Designing a minibinder against Ribonuclease H

The target is Ribonuclease H from Alphaproteobacteria.

Target sequence: MEEYVIYTDGACLGNPGPGGWAAVIIQRGTNEKIISGREADSTNNKMELLAVIKALESFEQKGKRVTVYTDSTYVYKGITAWIESWMKNKWRNSSGGAVKNKEMWVRLHGIAAAHTVRWLWVKAHNGDHYNEIVDRVARKEAASFTNCEPE

Starting binder sequence: MSRRSRRLIEQAMELASFYIATGDPRFLRRLRRVVRELKRAARNGSEEIRRLVRQAEQLLKNPGNVLDVFEVLENFYKRQ

Predicted starting complex, target first:
Amino acid sequence: MEEYVIYTDGACLGNPGPGGWAAVIIQRGTNEKIISGREADSTNNKMELLAVIKALESFEQKGKRVTVYTDSTYVYKGITAWIESWMKNKWRNSSGGAVKNKEMWVRLHGIAAAHTVRWLWVKAHNGDHYNEIVDRVARKEAASFTNCEPE
Amino acid sequence: MSRRSRRLIEQAMELASFYIATGDPRFLRRLRRVVRELKRAARNGSEEIRRLVRQAEQLLKNPGNVLDVFEVLENFYKRQ
Repeated sequence: MEEYVIYTDGACLGNPGPGGWAAVIIQRGTNEKIISGREADSTNNKMELLAVIKALESFEQKGKRVTVYTDSTYVYKGITAWIESWMKNKWRNSSGGAVKNKEMWVRLHGIAAAHTVRWLWVKAHNGDHYNEIVDRVARKEAASFTNCEPE
Repeated sequence: MSRRSRRLIEQAMELASFYIATGDPRFLRRLRRVVRELKRAARNGSEEIRRLVRQAEQLLKNPGNVLDVFEVLENFYKRQ
């Protein structure tokens, strides 16, 4: 019984390279809005993370019931499975080094905890209307650094 | 990409995920075996999949890179 449905996506022209992110935020029975942004020097997975972070941070009040769709297995597995192990192990990987993107993961975990979030995975490029929208907007944001439309 | 290569990539991603979540060395050993199987399955495949395999093998020399292995496999898989 969610109040909001969110679709997110991130894109990068190179890895690393110019990045874009997008989210569609749908309030049940009323409206929808699109938010997006870009980052000149990023990665695919950073943009995937940032899309979700920005979408959840866009709420002015806490306590929202939200379903988040992502086509990123990295984001999905991270927030539903890996993060518990990372927190237990003080954010160190199996070689003792720092977990990549720790600060973004901490930020995501914190904002997700302010709401009631259900995480769902959707297959990319599989005809899902909103997933295709966020994919296109994220790619366009990334491409805007070159003033060329993505092909 | 062949059905066999697709299944091996899916297996590799799952094993990488289990290793990240648990730290259990059995998943890392299984992951390394699956990547070797993928190398054999992809030997006559596209340049892209052969490059993926070389990248995954190089990364797997250090267990701290398993998240990177997951990332390159996922990026390739999403483009299929």

All structures and binding outcomes here are computed, and none has been tested by experiment.

1. Do Met13Gly, Ile20Val and Ala21Val, all in the binder's first helix, leave binding intact? Prediction: no, they impair it severely relative to the starting design, which remains our reference, the best design so far. Gly13 loses the packing that methionine had against target Thr73. Val20 still meets target Trp82 and Trp86, and Val21 keeps a backbone hydrogen bond to target Ser85. Smaller side chains and a helix loosened by glycine may both contribute.

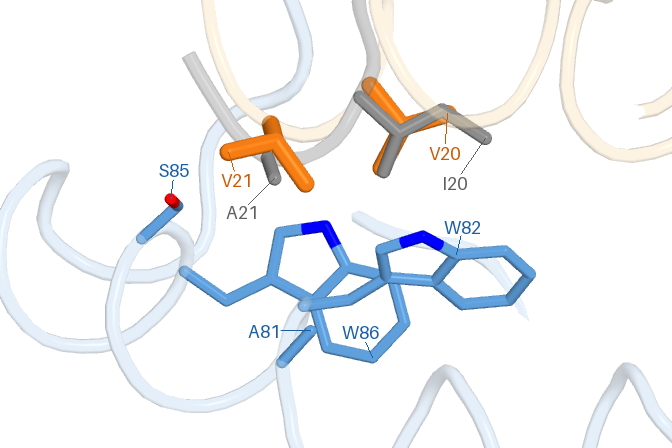
Ile20Val and Ala21Val near target Ala81, Trp82, Ser85 and Trp86, with old side chains gray, new ones orange and target residues blue. Here and below, any dashes link polar atoms that lie close in one sampled model; the text goes by what most predictions agree on, which may be fewer bonds.

2. Should the mutant with Ala21Ser in helix 1, Pro63Met in a loop and Glu74Arg in helix 4 bind worse than the reference? Prediction: yes, far worse. The binder cannot be placed reliably on the target. In the reference, Ala21 and Pro63 make backbone hydrogen bonds to target Ser85 and Ser94, while Glu74 bonds to the backbone of target Thr73 and Tyr74. Reversing that charge is a plausible cause, though the three mutations cannot be separated.

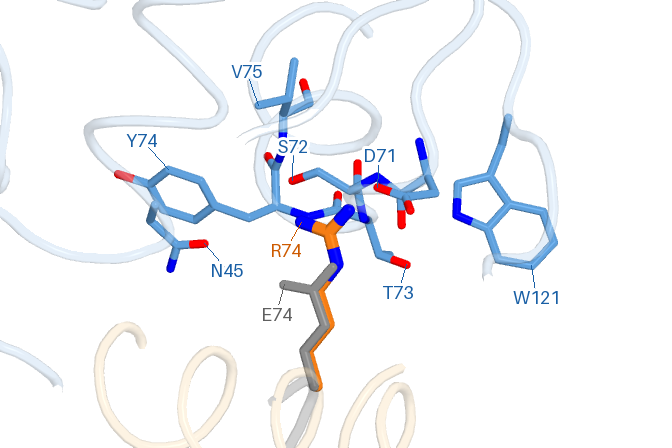
Glu74Arg, laid onto the reference pose, near target Ser72, Thr73 and Tyr74.

3. What does Asn75Tyr, in helix 4, do to affinity? Prediction: affinity increases. Asparagine made a hydrogen bond to target Asn44, whereas tyrosine packs against both Asn44 and Asn15. The broad ring probably gains more by covering this polar surface than it loses with the bond. This mutant becomes the reference.

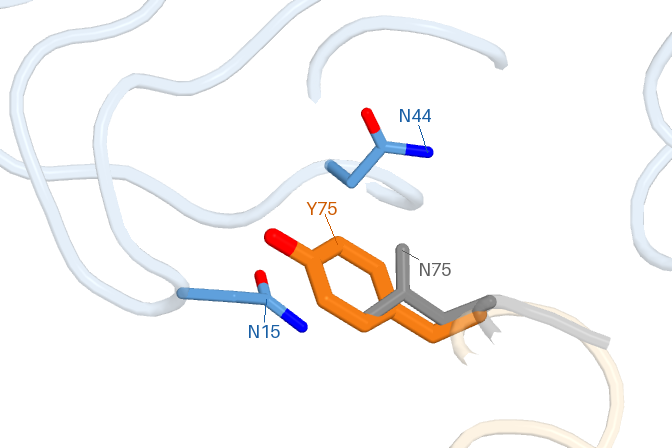
Asn75Tyr beside target Asn15 and Asn44.

4. Is the mutant with Tyr19Trp in helix 1 and Leu67Met and Glu71Asp in helix 4 the better binder? Prediction: no, it is worse. Trp19 stays against target Ser94, and Met67 adds target Trp86 to leucine's partners, Tyr74 and Trp82. Asp71 bonds to target Asn45 but loses glutamate's salt bridge to Lys100 and its packing on Tyr74. The shorter acid may lack the reach, although it is not tested alone.

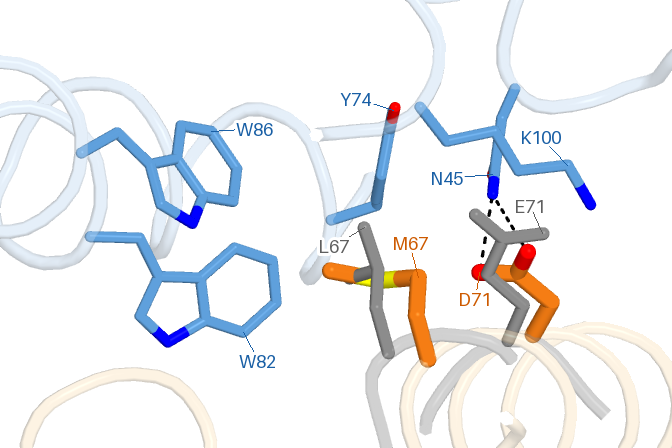
Leu67Met and Glu71Asp among target Asn45, Tyr74, Trp82, Trp86 and Lys100.

5. Does Leu67Phe, in helix 4, leave binding intact? Prediction: no, it impairs binding severely. Leucine rests against target Tyr74 and Trp82, but with phenylalanine no dependable bound arrangement emerges. Aromatic neighbours might seem to invite another ring, yet this site probably cannot accommodate one so wide and rigid.

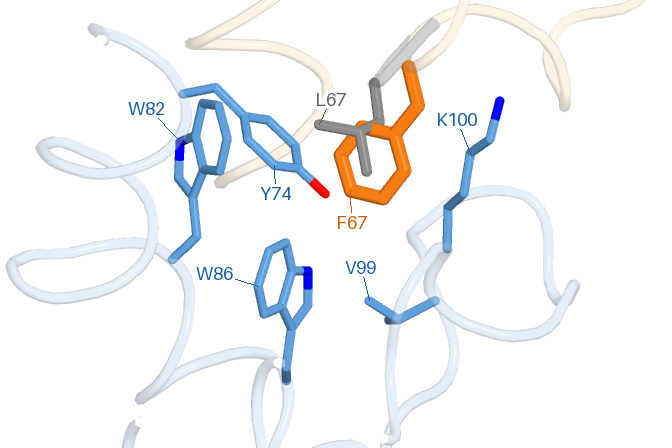
Leu67Phe near target Tyr74, Trp82, Trp86 and Lys100.

6. Should Glu74Leu, in helix 4, bind worse than the reference? Prediction: yes, much worse. The model of the complex again becomes uncertain. Glutamate hydrogen-bonds to the backbone of target Thr73 and Tyr74, at the start of a helix, where exposed amide groups and a partial positive charge typically suit an acid. Leucine cannot accept those bonds, which likely explains the loss.

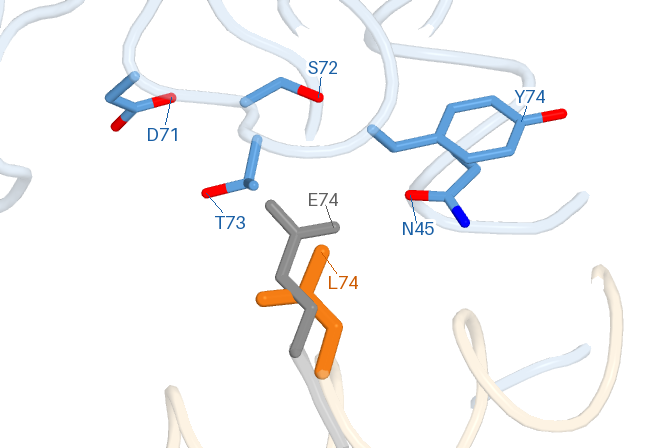
Glu74Leu near target Ser72, Thr73 and Tyr74.

7. How do Ala21Lys in helix 1 and Phe70His and Glu74Asp in helix 4 affect affinity? Prediction: affinity decreases. Lys21 makes a backbone bond to target Ser85, which alanine only grazes in this reference. His70 keeps phenylalanine's packing on target Thr73, Tyr74 and Trp82 and adds a bond to Thr73. Asp74 also bonds to Thr73, but loses glutamate's hold on the target backbone. Either the shorter acid or the more polar ring could be responsible.

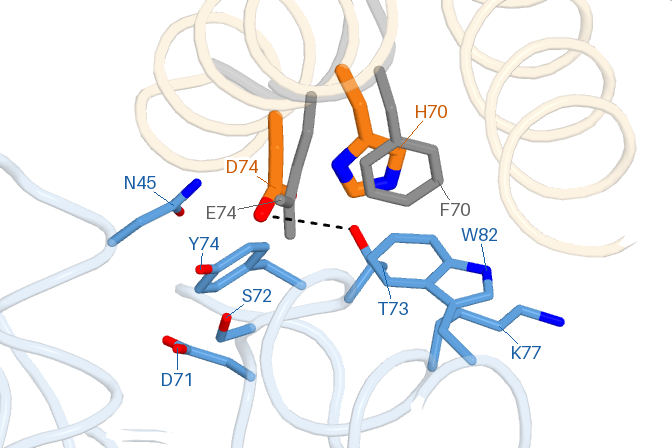
Phe70His and Glu74Asp near target Thr73, Tyr74 and Trp82.

8. Does combining Glu14Arg in helix 1 with Phe70Val and Glu71Asp in helix 4 give the better binder? Prediction: no, a far worse one. Arg14 forfeits the salt bridge to target Lys77. Val70 retains target Trp82 but no longer reaches Thr73 or Tyr74. Asp71 trades target Lys100 and Tyr74 for Asn15 and Asn45. New hydrogen bonds apparently do not make up for the lost packing and charge pairs.

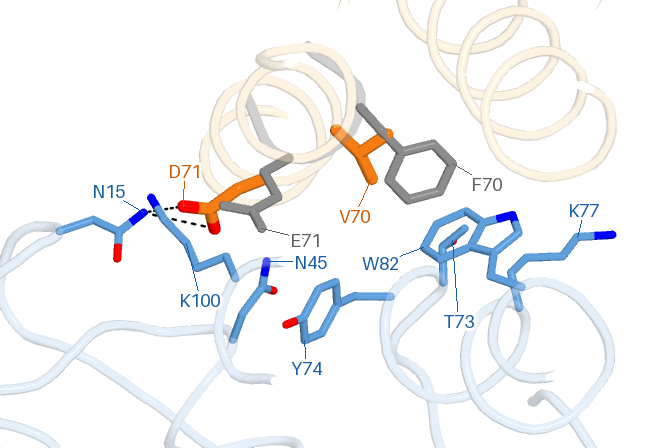
Glu71Asp and Phe70Val among target Asn15, Asn45, Thr73, Tyr74, Trp82 and Lys100.

9. Does Lys78Arg, in helix 4, leave binding intact? Prediction: yes, essentially untouched. Both side chains form salt bridges with target Glu48 and Asp71, suggesting that this acidic patch accepts either long, positive side chain. With no clear gain, the reference keeps lysine.

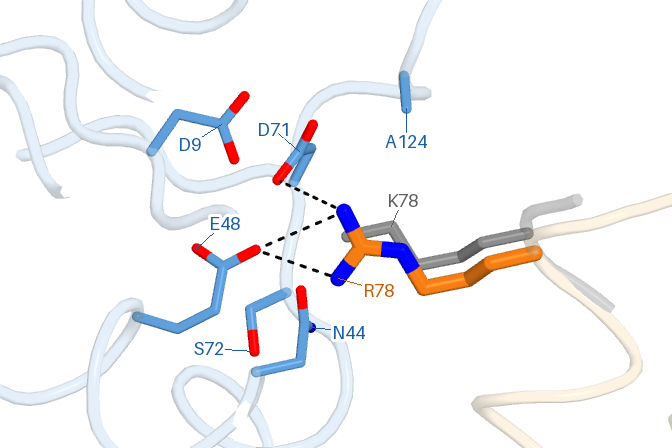
Lys78Arg facing target Asp9, Glu48 and Asp71.

10. Should Glu14Val, in helix 1, bind worse than the reference? Prediction: yes, worse. Glutamate pairs with target Lys77, while valine makes no lasting contact with the target. Losing the salt bridge is the simplest explanation, and it fits the arginine in mutant 8 too. Valine's poor fit to helices may add to the cost.

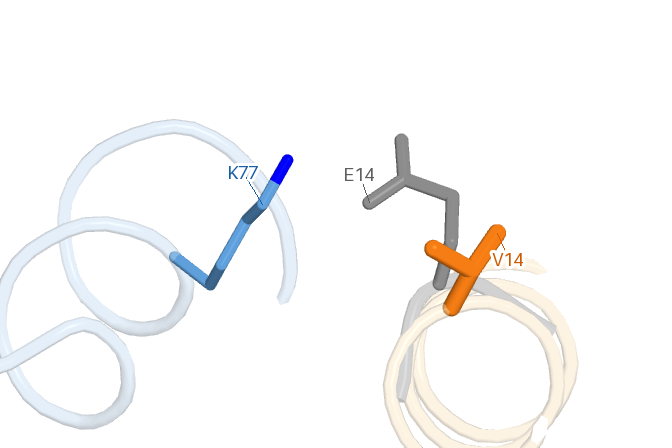
Glu14Val near target Lys77.

11. What is the effect of Leu67Glu, in helix 4, on affinity? Prediction: affinity increases. The residue gives up packing on target Tyr74 and Trp82, instead hydrogen-bonding to target Asn93 and the backbone of Lys100, and packing against that lysine. Nearby, the binder's bonds to target Ser94 and Ser95 rearrange. Position 67 seems to border a polar loop that a flexible acid can exploit. This mutant becomes the reference.

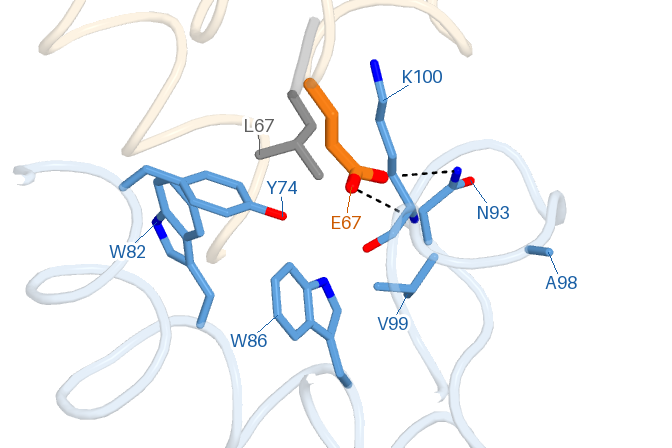
Leu67Glu among target Tyr74, Trp82, Asn93 and Lys100.

12. Is the mutant with Tyr19His in helix 1 and Glu67Lys and Phe70Tyr in helix 4 the better binder? Prediction: no, it is far worse. No trustworthy complex is obtained. In the reference, Tyr19 lies against target Ser94, Glu67 engages target Asn93 and Lys100, and Phe70 packs on target Thr73, Tyr74 and Trp82. Lysine could repel Lys100, or the added hydroxyl at 70 could crowd its site, but neither is isolated.

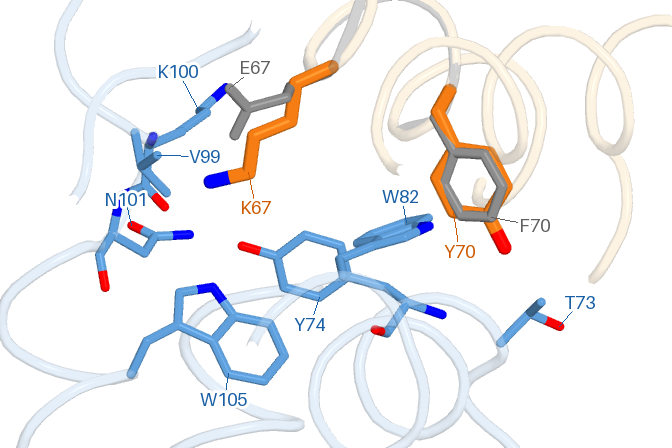
Glu67Lys and Phe70Tyr, laid onto the reference pose, near target Thr73, Tyr74, Trp82 and Lys100.

13. Does Phe18Asn, in helix 1, leave binding intact? Prediction: yes, it is about the same. Neither residue maintains contact with the target, which is presumably why so large a chemical change matters so little. The reference keeps phenylalanine.

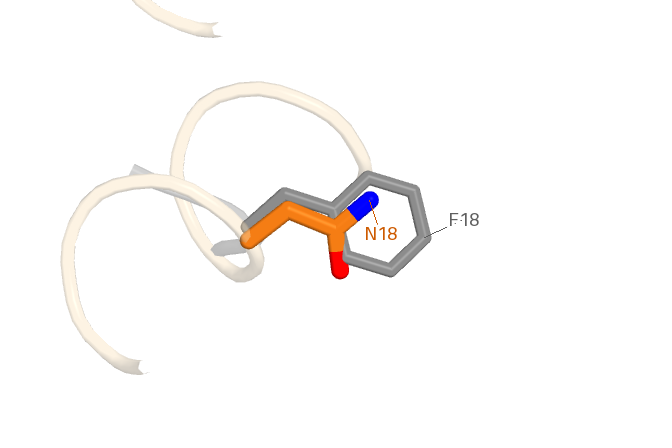
Phe18Asn, with no target residue close enough to be drawn.

14. Should Ile20Val, now on its own in helix 1, bind worse than the reference? Prediction: yes, far worse. Valine still packs on target Trp82 and Trp86, but binder residues 21, 63 and 67 lose hydrogen bonds to target Ser85, Ser95 and Asn93, respectively. Isoleucine's extra carbon may seat the binder so that those bonds can form. This mutation may therefore also have contributed to the result for mutant 1.

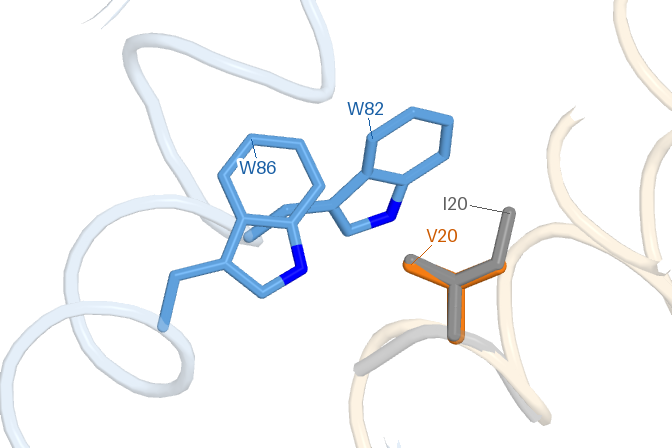
Ile20Val against target Trp82 and Trp86.

15. How do Ala21Leu in helix 1 and Ile49Leu and Gln55Glu in helix 3 affect affinity? Prediction: affinity increases. Leu21 keeps the backbone bond to target Ser85 and adds packing on Ala81 and Trp82, while binder Ser17 comes to rest against target Lys77. Positions 49 and 55 have no persistent target contact before or after. Leucine extending the hydrophobic patch is the likeliest cause, though indirect help from helix 3 cannot be excluded. All three mutations enter the reference.

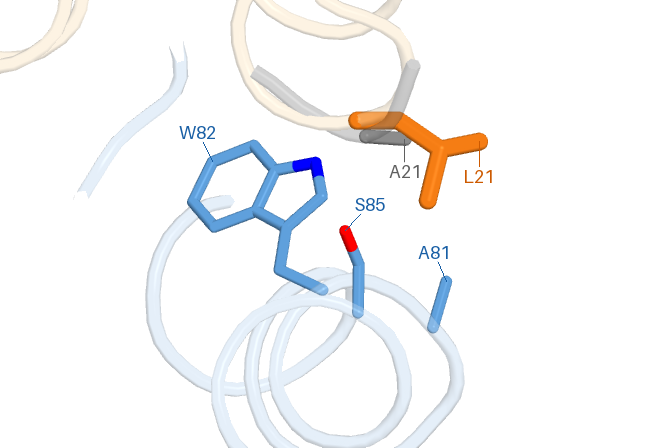
Ala21Leu beside target Ala81, Trp82 and Ser85.

16. Is the mutant with Pro63Glu in the loop and Lys78Arg and Arg79His in helix 4 the better binder? Prediction: no, it is far worse. Glu63 packs on target Ser95 but loses proline's backbone bond to it. Arg78 adds target Asp9 to its salt bridges, and position 79 only brushes the target either way. Binder Ile20, Glu67 and Glu71 also lose hydrogen bonds. Since Lys78Arg alone was neutral earlier, suspicion falls on the other two, particularly the removal of a proline that may stiffen the loop.

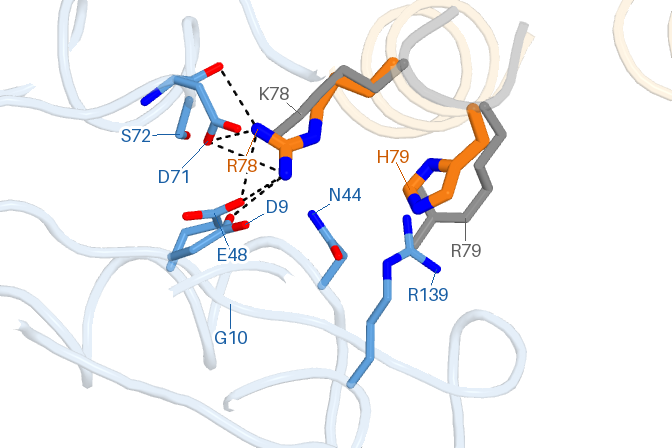
Lys78Arg and Arg79His near target Asp9, Asn44, Glu48, Asp71 and Arg139.

The best design overall is mutant 15, carrying Ala21Leu, Ile49Leu, Gln55Glu, Leu67Glu and Asn75Tyr. It is predicted to bind far better than the starting design, with a confidently modelled interface.

Final binder sequence: MSRRSRRLIEQAMELASFYILTGDPRFLRRLRRVVRELKRAARNGSEELRRLVREAEQLLKNPGNVEDVFEVLEYFYKRQ

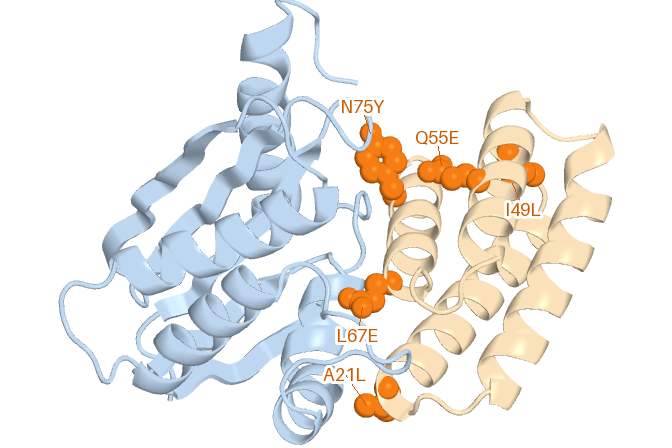
The final complex, with the target pale blue, the binder pale orange and side chains that differ from the start as orange spheres.

What, then, does this target want? The predictions favor hydrophobic packing around target Trp82, supplied by binder Ile20, Phe70 and probably Leu21. Beside that patch, binder Tyr19 and the backbone at 20, 23, 63 and 64 hold target Ser94 and Ser95.

Along helix 4, they favor glutamate at 67 for target Asn93 and Lys100, glutamate at 74 for the backbone of target Thr73 and Tyr74, tyrosine at 75 against target Asn15 and Asn44, and lysine or arginine at 78 for target Glu48 and Asp71. Glutamate is also preferred to valine at 14, near target Lys77.

The clearest things to avoid are valine at 20, phenylalanine at 67 and leucine at 74, each predicted to weaken binding greatly on its own. Shortening the acids at 71 or 74, making 14, 67 or 74 positive, and replacing Pro63 or Phe70 also look unfavorable, though that evidence comes only from combined mutations.